Variants of a nanobody against a PAAR domain protein

The target was a PAAR domain-containing protein from Oxalobacteraceae, represented here by a sequence that may cover just one of its domains.

Target sequence: MKHQGRGVIRLGDKTDHGGTVSSASSSTTVMGVTAALAGDMTVCPKCKGSFPIQADGAGARHQGQPYAYDGDKTACGAKLITSL

The binding site combined strands with neighbouring loops and held many small residues, which can leave the backbone accessible to a partner. The binder was a nanobody of 126 residues, with three variable loops (CDR1, CDR2 and CDR3) on a supporting framework.

Starting nanobody sequence: QVQLQESGGGLVQPGSSLRLSCAASGFTFEDYTMHWVRQAPGKGPEWVSIILDGDDTTNYATSVKGRFSISRDNPSKTLYLQMNSLRPEDSAVYYCARDLWGEEISSTGPLDHLYRGQGTQVTVSS

Predicted starting complex, target first:
Amino acid sequence: MKHQGRGVIRLGDKTDHGGTVSSASSSTTVMGVTAALAGDMTVCPKCKGSFPIQADGAGARHQGQPYAYDGDKTACGAKLITSL
Amino acid sequence: QVQLQESGGGLVQPGSSLRLSCAASGFTFEDYTMHWVRQAPGKGPEWVSIILDGDDTTNYATSVKGRFSISRDNPSKTLYLQMNSLRPEDSAVYYCARDLWGEEISSTGPLDHLYRGQGTQVTVSS
Repeated sequence: MKHQGRGVIRLGDKTDHGGTVSSASSSTTVMGVTAALAGDMTVCPKCKGSFPIQADGAGARHQGQPYAYDGDKTACGAKLITSL
Repeated sequence: QVQLQESGGGLVQPGSSLRLSCAASGFTFEDYTMHWVRQAPGKGPEWVSIILDGDDTTNYATSVKGRFSISRDNPSKTLYLQMNSLRPEDSAVYYCARDLWGEEISSTGPLDHLYRGQGTQVTVSS
């Protein structure tokens, strides 16, 4: 699942701060792993906290919440990195 | 026993201000990053703001940035949320939450890394 060539973010995907997507609230699985939405959380060892995904809203939606894609940011400014 | 007790909610008109408080006990408050989260009826929880331990760095949801201000007072073990220019869409139960990012958690829910209090109701209505 992609949007403008950017793969969807899933539970366990990494950030460029060395962080990890720690929740995925969709009911959608992509290759066996749950896809993450805007508002799902990441944990960030650089910023020492938990920060929500702040997706731009341009792609597909799950019950009104946008999916997160490669390159979307978190509230601490980290960039999400798809594993797809 | 970890406890978080929110207070300061109420029924106000649009444009009003409110200050929420959260009294913490049962843990070393100053060592934890803290959050505010809100939940409107029939909706999923929405993250509002974070304040880090250490240097008190803050961040906000785009929907409240410029109107809300998070702060903490470590000696009194109290977290605050100053809410200005309140709008009807700000109506929700507001929760103080302790960030568990440094602890091992084997769950995948969106709030599983946050330990929430009981909440305080904010209603903004004309």

Residues are numbered sequentially along each chain, without an antibody numbering scheme. All the structures and binding effects described here were computed, and it would take experiments to confirm them.

In the starting model, the nanobody's T33, D99 and W101 made hydrogen bonds to the target backbone at K48 and S50. Its I50 and L52 lay against target F51, while its W47 met target P52 and A75 and its N59 bonded to the backbone of target A75. Each mutant was made from, and compared with, the best design so far, called the working design.

With T33V and S107K introduced, the predicted affinity of the nanobody for the target fell. T33, in CDR1, had made a hydrogen bond to the backbone of target K48, whereas S107, in CDR3, had no consistent contact. Valine has roughly the shape of threonine but lacks its hydroxyl, so a lost bond is a plausible cause. The mutant could not be placed reliably on the target, however, and the new lysine may have contributed.

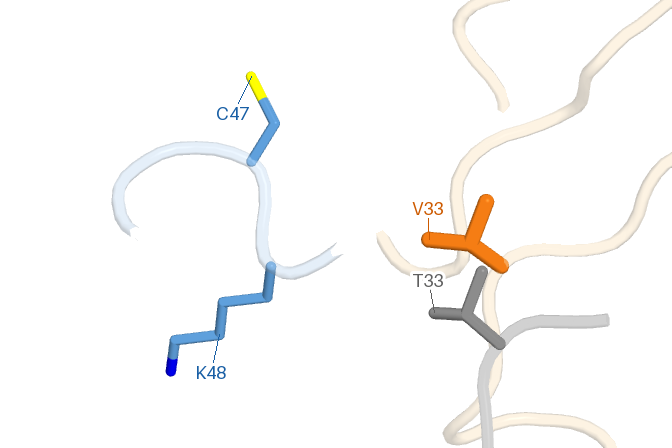
T33V beside target C47 and K48, with the old side chain in gray, the new one in orange and target residues in blue. The close-ups each come from a single predicted structure, whose polar contacts are dashed; only those that persist from model to model count as bonds in the text.

D99H greatly weakened predicted binding. This CDR3 aspartate had rested against target G49 and S50, hydrogen bonding to both the backbone and the side chain of the serine. The histidine mutant gave no dependable bound structure, but its ring was probably a poor fit for such a close polar contact.

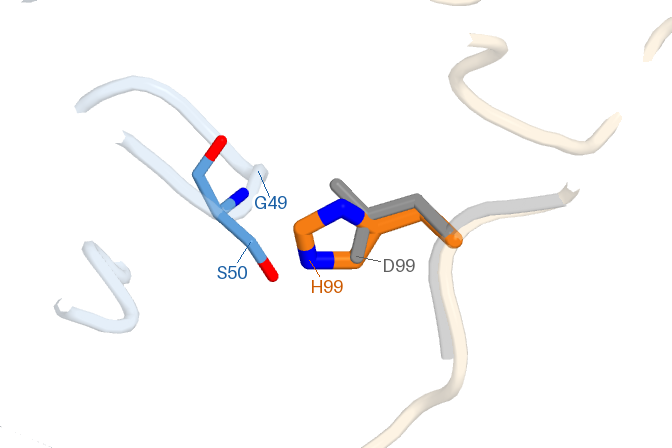
D99H near target G49 and S50, with the mutant laid onto the working design's pose.

Consider D99Y, which also made computed binding far worse and left the nanobody's position uncertain. Tyrosine can form hydrogen bonds, but its hydroxyl sits at the far end of a large ring, presumably beyond the point where aspartate had met target S50.

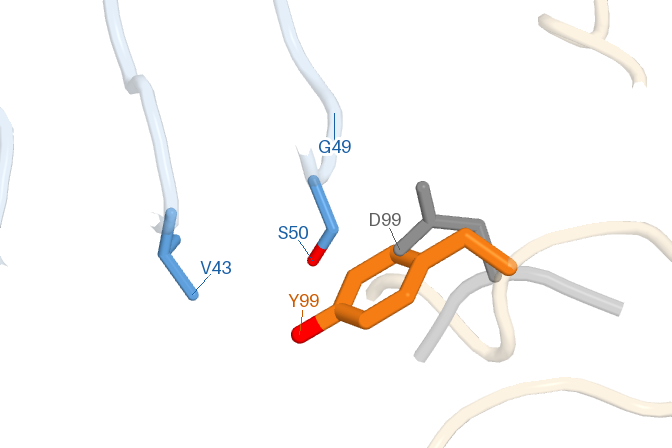
D99Y with target V43, G49 and S50.

What D99N and G109N produced was weaker predicted binding, again without a reliable complex to inspect. Asparagine is about the size of aspartate, which may be why the loss was smaller than with the rings, but it removes the charge and replaces one hydrogen bond acceptor with a donor. G109, also in CDR3, had only grazed target S23, and its share of the loss could not be separated.

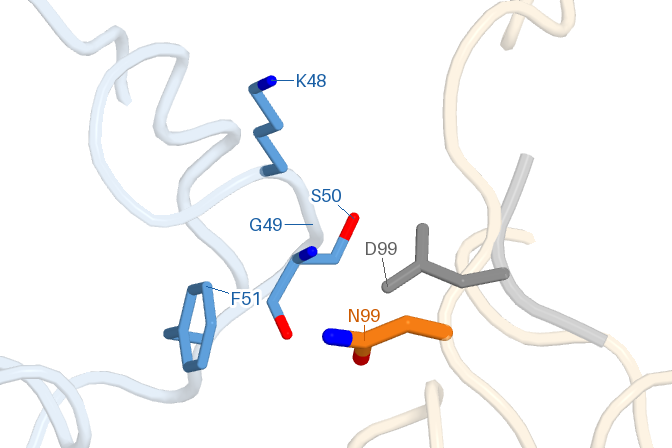
D99N with target K48, G49, S50 and F51.

With D99Y and P110N introduced together, modelled affinity fell sharply, and no clear binding arrangement emerged. P110, in CDR3, had made faint contact with target S23, S25 and D40. Since D99Y had been very damaging alone, the simplest reading is that asparagine at 110 failed to compensate for it.

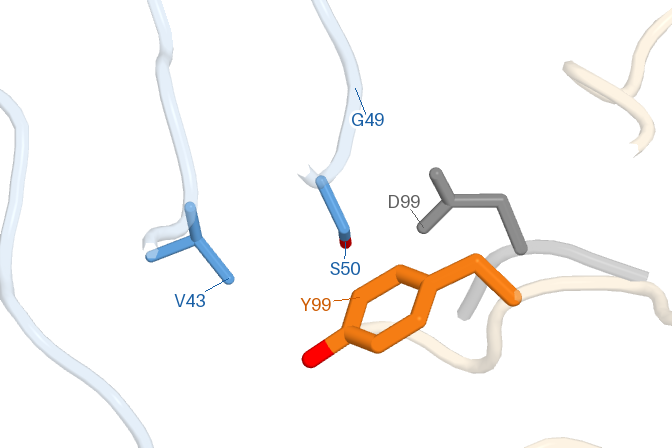
D99Y near target V43, G49 and S50, with the mutant superimposed on the working design's pose.

D99E severely weakened predicted binding, and the complex could not be modelled with confidence. Glutamate keeps the negative charge and adds just one methylene group. Charge alone therefore seemed insufficient, and the bonds to target S50 probably required the carboxylate at a particular distance from the nanobody backbone.

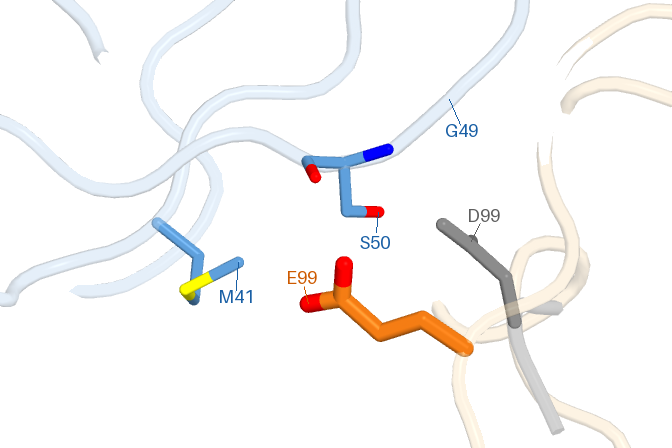
D99E with target M41, G49 and S50.

Consider P110V with H113R, a pair that left expected binding about the same. Valine skimmed the same target residues as proline, along with target G39 and M41, without settling against any. H113, in CDR3, had lightly touched target S22 and S50, whereas arginine lay against target V43. A new contact thus brought no evident net gain, and the starting sequence remained the working design.

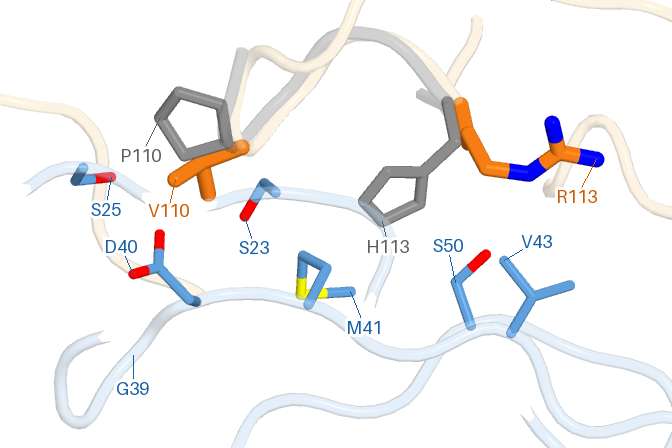
P110V and H113R with target S23, S25, G39, D40, M41, V43 and S50.

What T33H and W101Y produced was tighter predicted binding. Histidine at 33 bonded to the backbone of both target C47 and K48, where threonine had reached only K48. In CDR3, tyrosine gave up the tryptophan's hydrogen bond to the target K48 backbone, but kept its packing against target C44, P45, K48 and G49 and added V43. The extra backbone bond, the broader packing or both could explain the gain. Both mutations entered the working design.

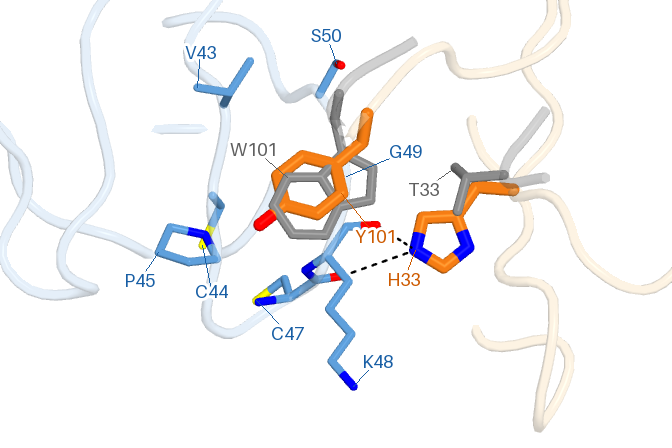
W101Y and T33H with target V43, C44, P45, C47, K48, G49 and S50.

With H33V and T108G introduced, computed affinity dropped steeply, and the nanobody had no well-defined place on the target. A valine side chain cannot make the histidine's bonds to target C47 and K48, a likely cost. T108, in CDR3, had only brushed target S22, S23 and A24, although glycine there could also have made the loop more flexible.

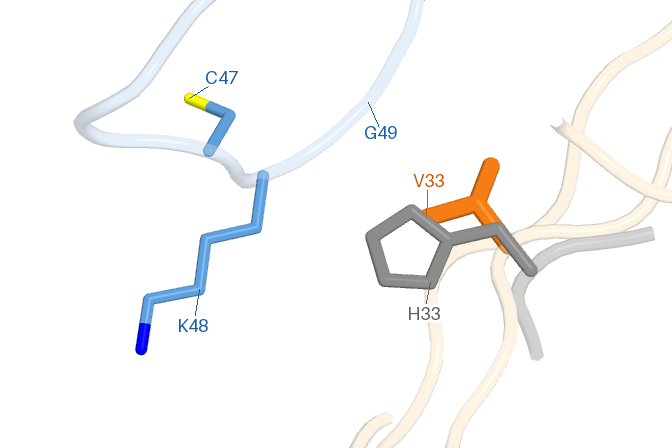
H33V with target C47, K48 and G49.

Y101G with P110L weakened modelled binding. Removing the tyrosine ring reduced a broad contact to glancing touches on target K48 and G49. Meanwhile, leucine at 110 lay against target M41, where proline in the working design had met target S25, and the nanobody's H113 gained a hydrogen bond to target S22. The lost aromatic surface probably outweighed whatever these contacts offered.

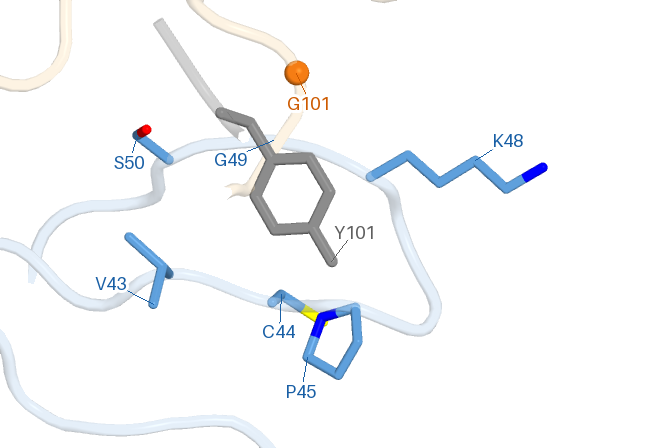
Y101G with target V43, C44, P45, K48, G49 and S50.

Consider Y101D with P110E, which made predicted binding much worse and yielded no trustworthy complex. The tyrosine had covered a largely nonpolar patch that included target V43, C44 and P45, where a carboxylate would gain little in return for shedding water. Glutamate at 110 may also have been repelled by nearby target D40.

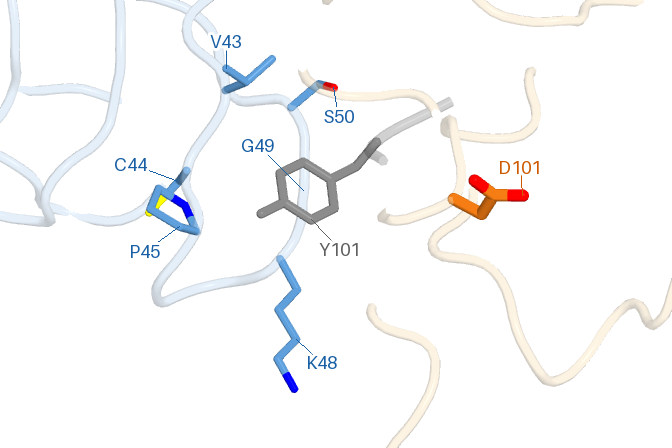
Y101D near target V43, C44, P45, K48, G49 and S50, with the mutant overlaid on the working design's pose.

What L52R and P110I produced was stronger computed binding. In CDR2, arginine kept the leucine's contact with target F51 and also reached target C47, illustrating that a long charged side chain can supply packing surface. Isoleucine at 110 exchanged the proline's contact with target S25 for packing against target G39, D40 and M41. The nanobody's H113 also gained a hydrogen bond to target S22 and contact with target M41, suggesting that this part of CDR3 sat more snugly. Neither mutation was tested alone, and both were carried into the working design.

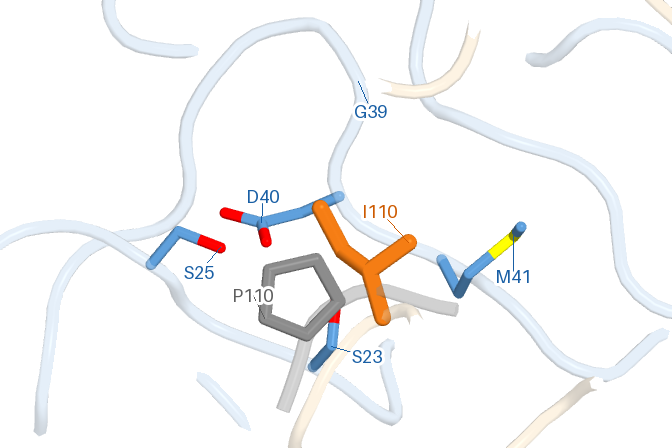
P110I with target S23, S25, G39, D40 and M41.

With I110P and H113F introduced, predicted affinity fell. The restored proline only skirted target S23 and M41. Histidine at 113 had bonded to the backbone and side chain of target S22 while lying against target S22, M41 and S50, and phenylalanine retained just the packing against S22. The nanobody's T108 also lost its contact with target L11, so the cost may have been spread along the loop.

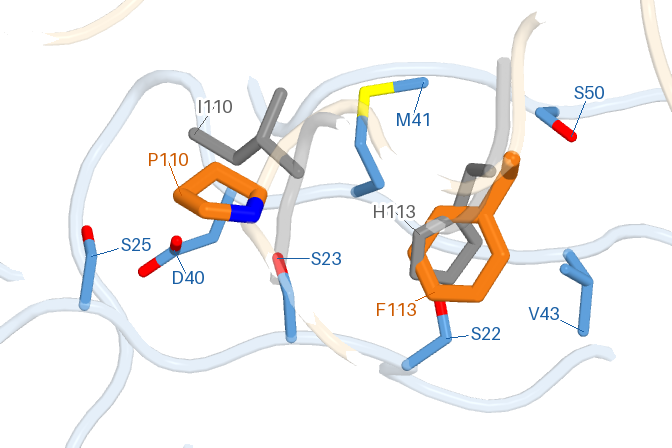
H113F and I110P with target S22, S23, S25, D40, M41, V43 and S50.

H33L with N59F weakened expected binding. Leucine lost the histidine's bonds to the backbone of target C47 and K48 and made only slight contacts. In CDR2, N59 had bonded to target Q54 and the backbone of target A75, whereas phenylalanine rested against target F51 and C76. The nanobody's R52 gained a bond to the target C47 backbone but lost its packing against target F51. Nonpolar contact appeared to be a poor exchange for hydrogen bonds at these two positions together.

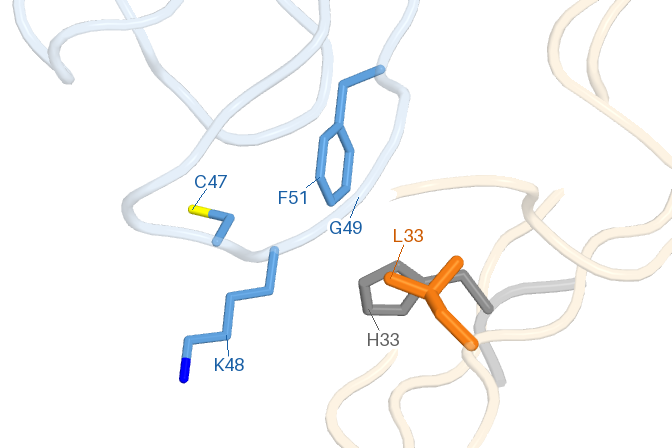
H33L with target C47, K48, G49 and F51.

Consider Y101F with G109S, which worsened modelled binding. Phenylalanine kept most of the tyrosine's contacts, losing only target C44, and serine at 109 grazed target S23 just as glycine had. Such small differences did not clearly explain the result. The tyrosine hydroxyl may have mattered, or the loop may have needed glycine's backbone freedom.

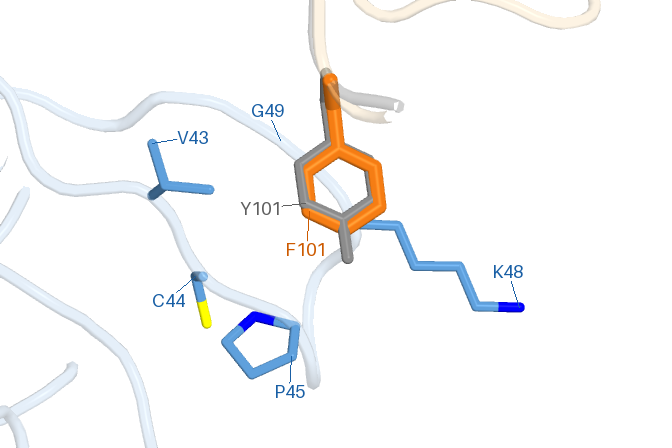
Y101F with target V43, C44, P45, K48 and G49.

What H33M and I50F produced was essentially unaltered predicted binding, so neither was kept. Methionine stayed against target F51 but lost the histidine's backbone bonds, while phenylalanine at 50, in CDR2, kept target F51 and added target A75. The nanobody's R52 again traded target F51 for a bond to the target C47 backbone, and its N59 no longer packed against target A75. The gains may have offset the losses, which suggests that H33 was replaceable in some surroundings.

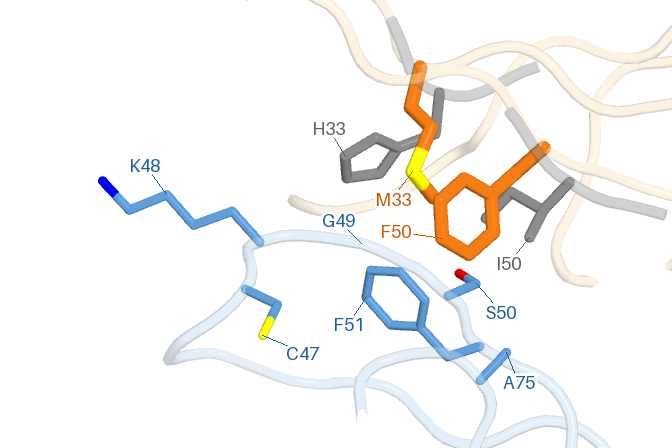
H33M and I50F with target C47, K48, G49, S50, F51 and A75.

With L114F introduced, predicted affinity rose, and the mutation joined the working design. This CDR3 position lay against target M41 both before and after. Because it was the only mutation, the gain belonged to it, although no new contact explained why. Aromatic rings often interact favorably with methionine, so a better fit to the same partner is a reasonable inference.

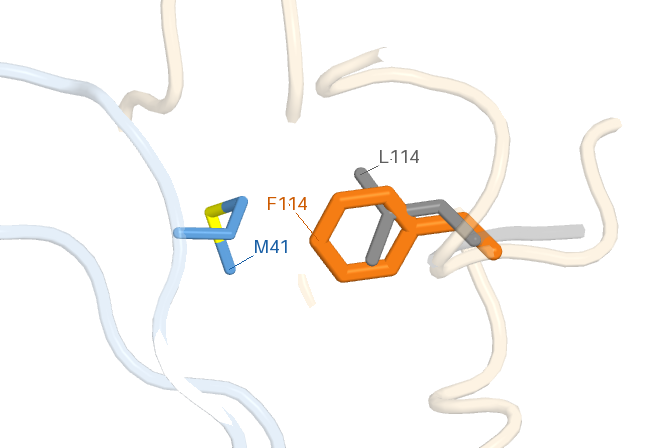
L114F with target M41.

The best design overall therefore carried T33H, L52R, W101Y, P110I and L114F. It was predicted to bind far better than the starting nanobody, and its interface was modelled with confidence.

Final nanobody sequence: QVQLQESGGGLVQPGSSLRLSCAASGFTFEDYHMHWVRQAPGKGPEWVSIIRDGDDTTNYATSVKGRFSISRDNPSKTLYLQMNSLRPEDSAVYYCARDLYGEEISSTGILDHFYRGQGTQVTVSS

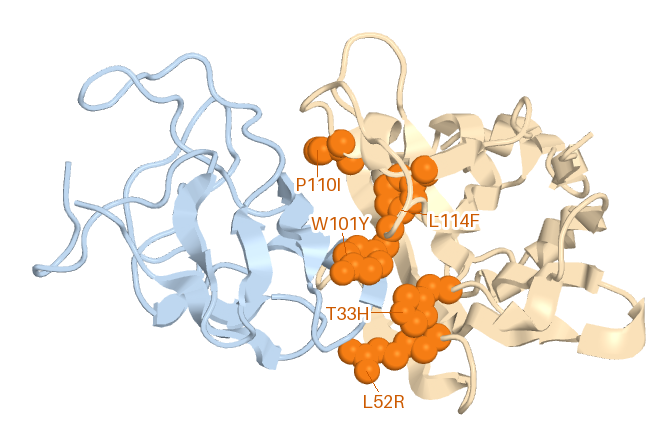
The whole final complex, with the target in pale blue, the nanobody in pale orange and the side chains that differ from the start as orange spheres.

Taken together, the predictions favored a binder that met the target backbone from C47 to S50 with well-placed polar groups. The clearest preference was for aspartate at nanobody position 99, where every mutant with a longer, aromatic or neutral replacement fared worse. At nanobody position 33 they favored histidine. Mutants with valine or leucine there lost ground, although methionine was tolerated alongside I50F.

Around that polar centre, the predictions favored close packing: tyrosine at nanobody position 101 over target V43 to P45, isoleucine at 50 and arginine at 52 against target F51, and isoleucine at 110 and phenylalanine at 114 against target M41. They also favored keeping the nanobody's N59 and H113 as hydrogen bond partners for target A75 and S22, respectively. The changes to avoid were removing the ring at 101, placing acidic residues at 101 and 110, and putting phenylalanine at 59 or 113. Only the preferences at nanobody positions 99 and 114 rested on single mutations, so the others are best read as features of the combinations in which they appeared.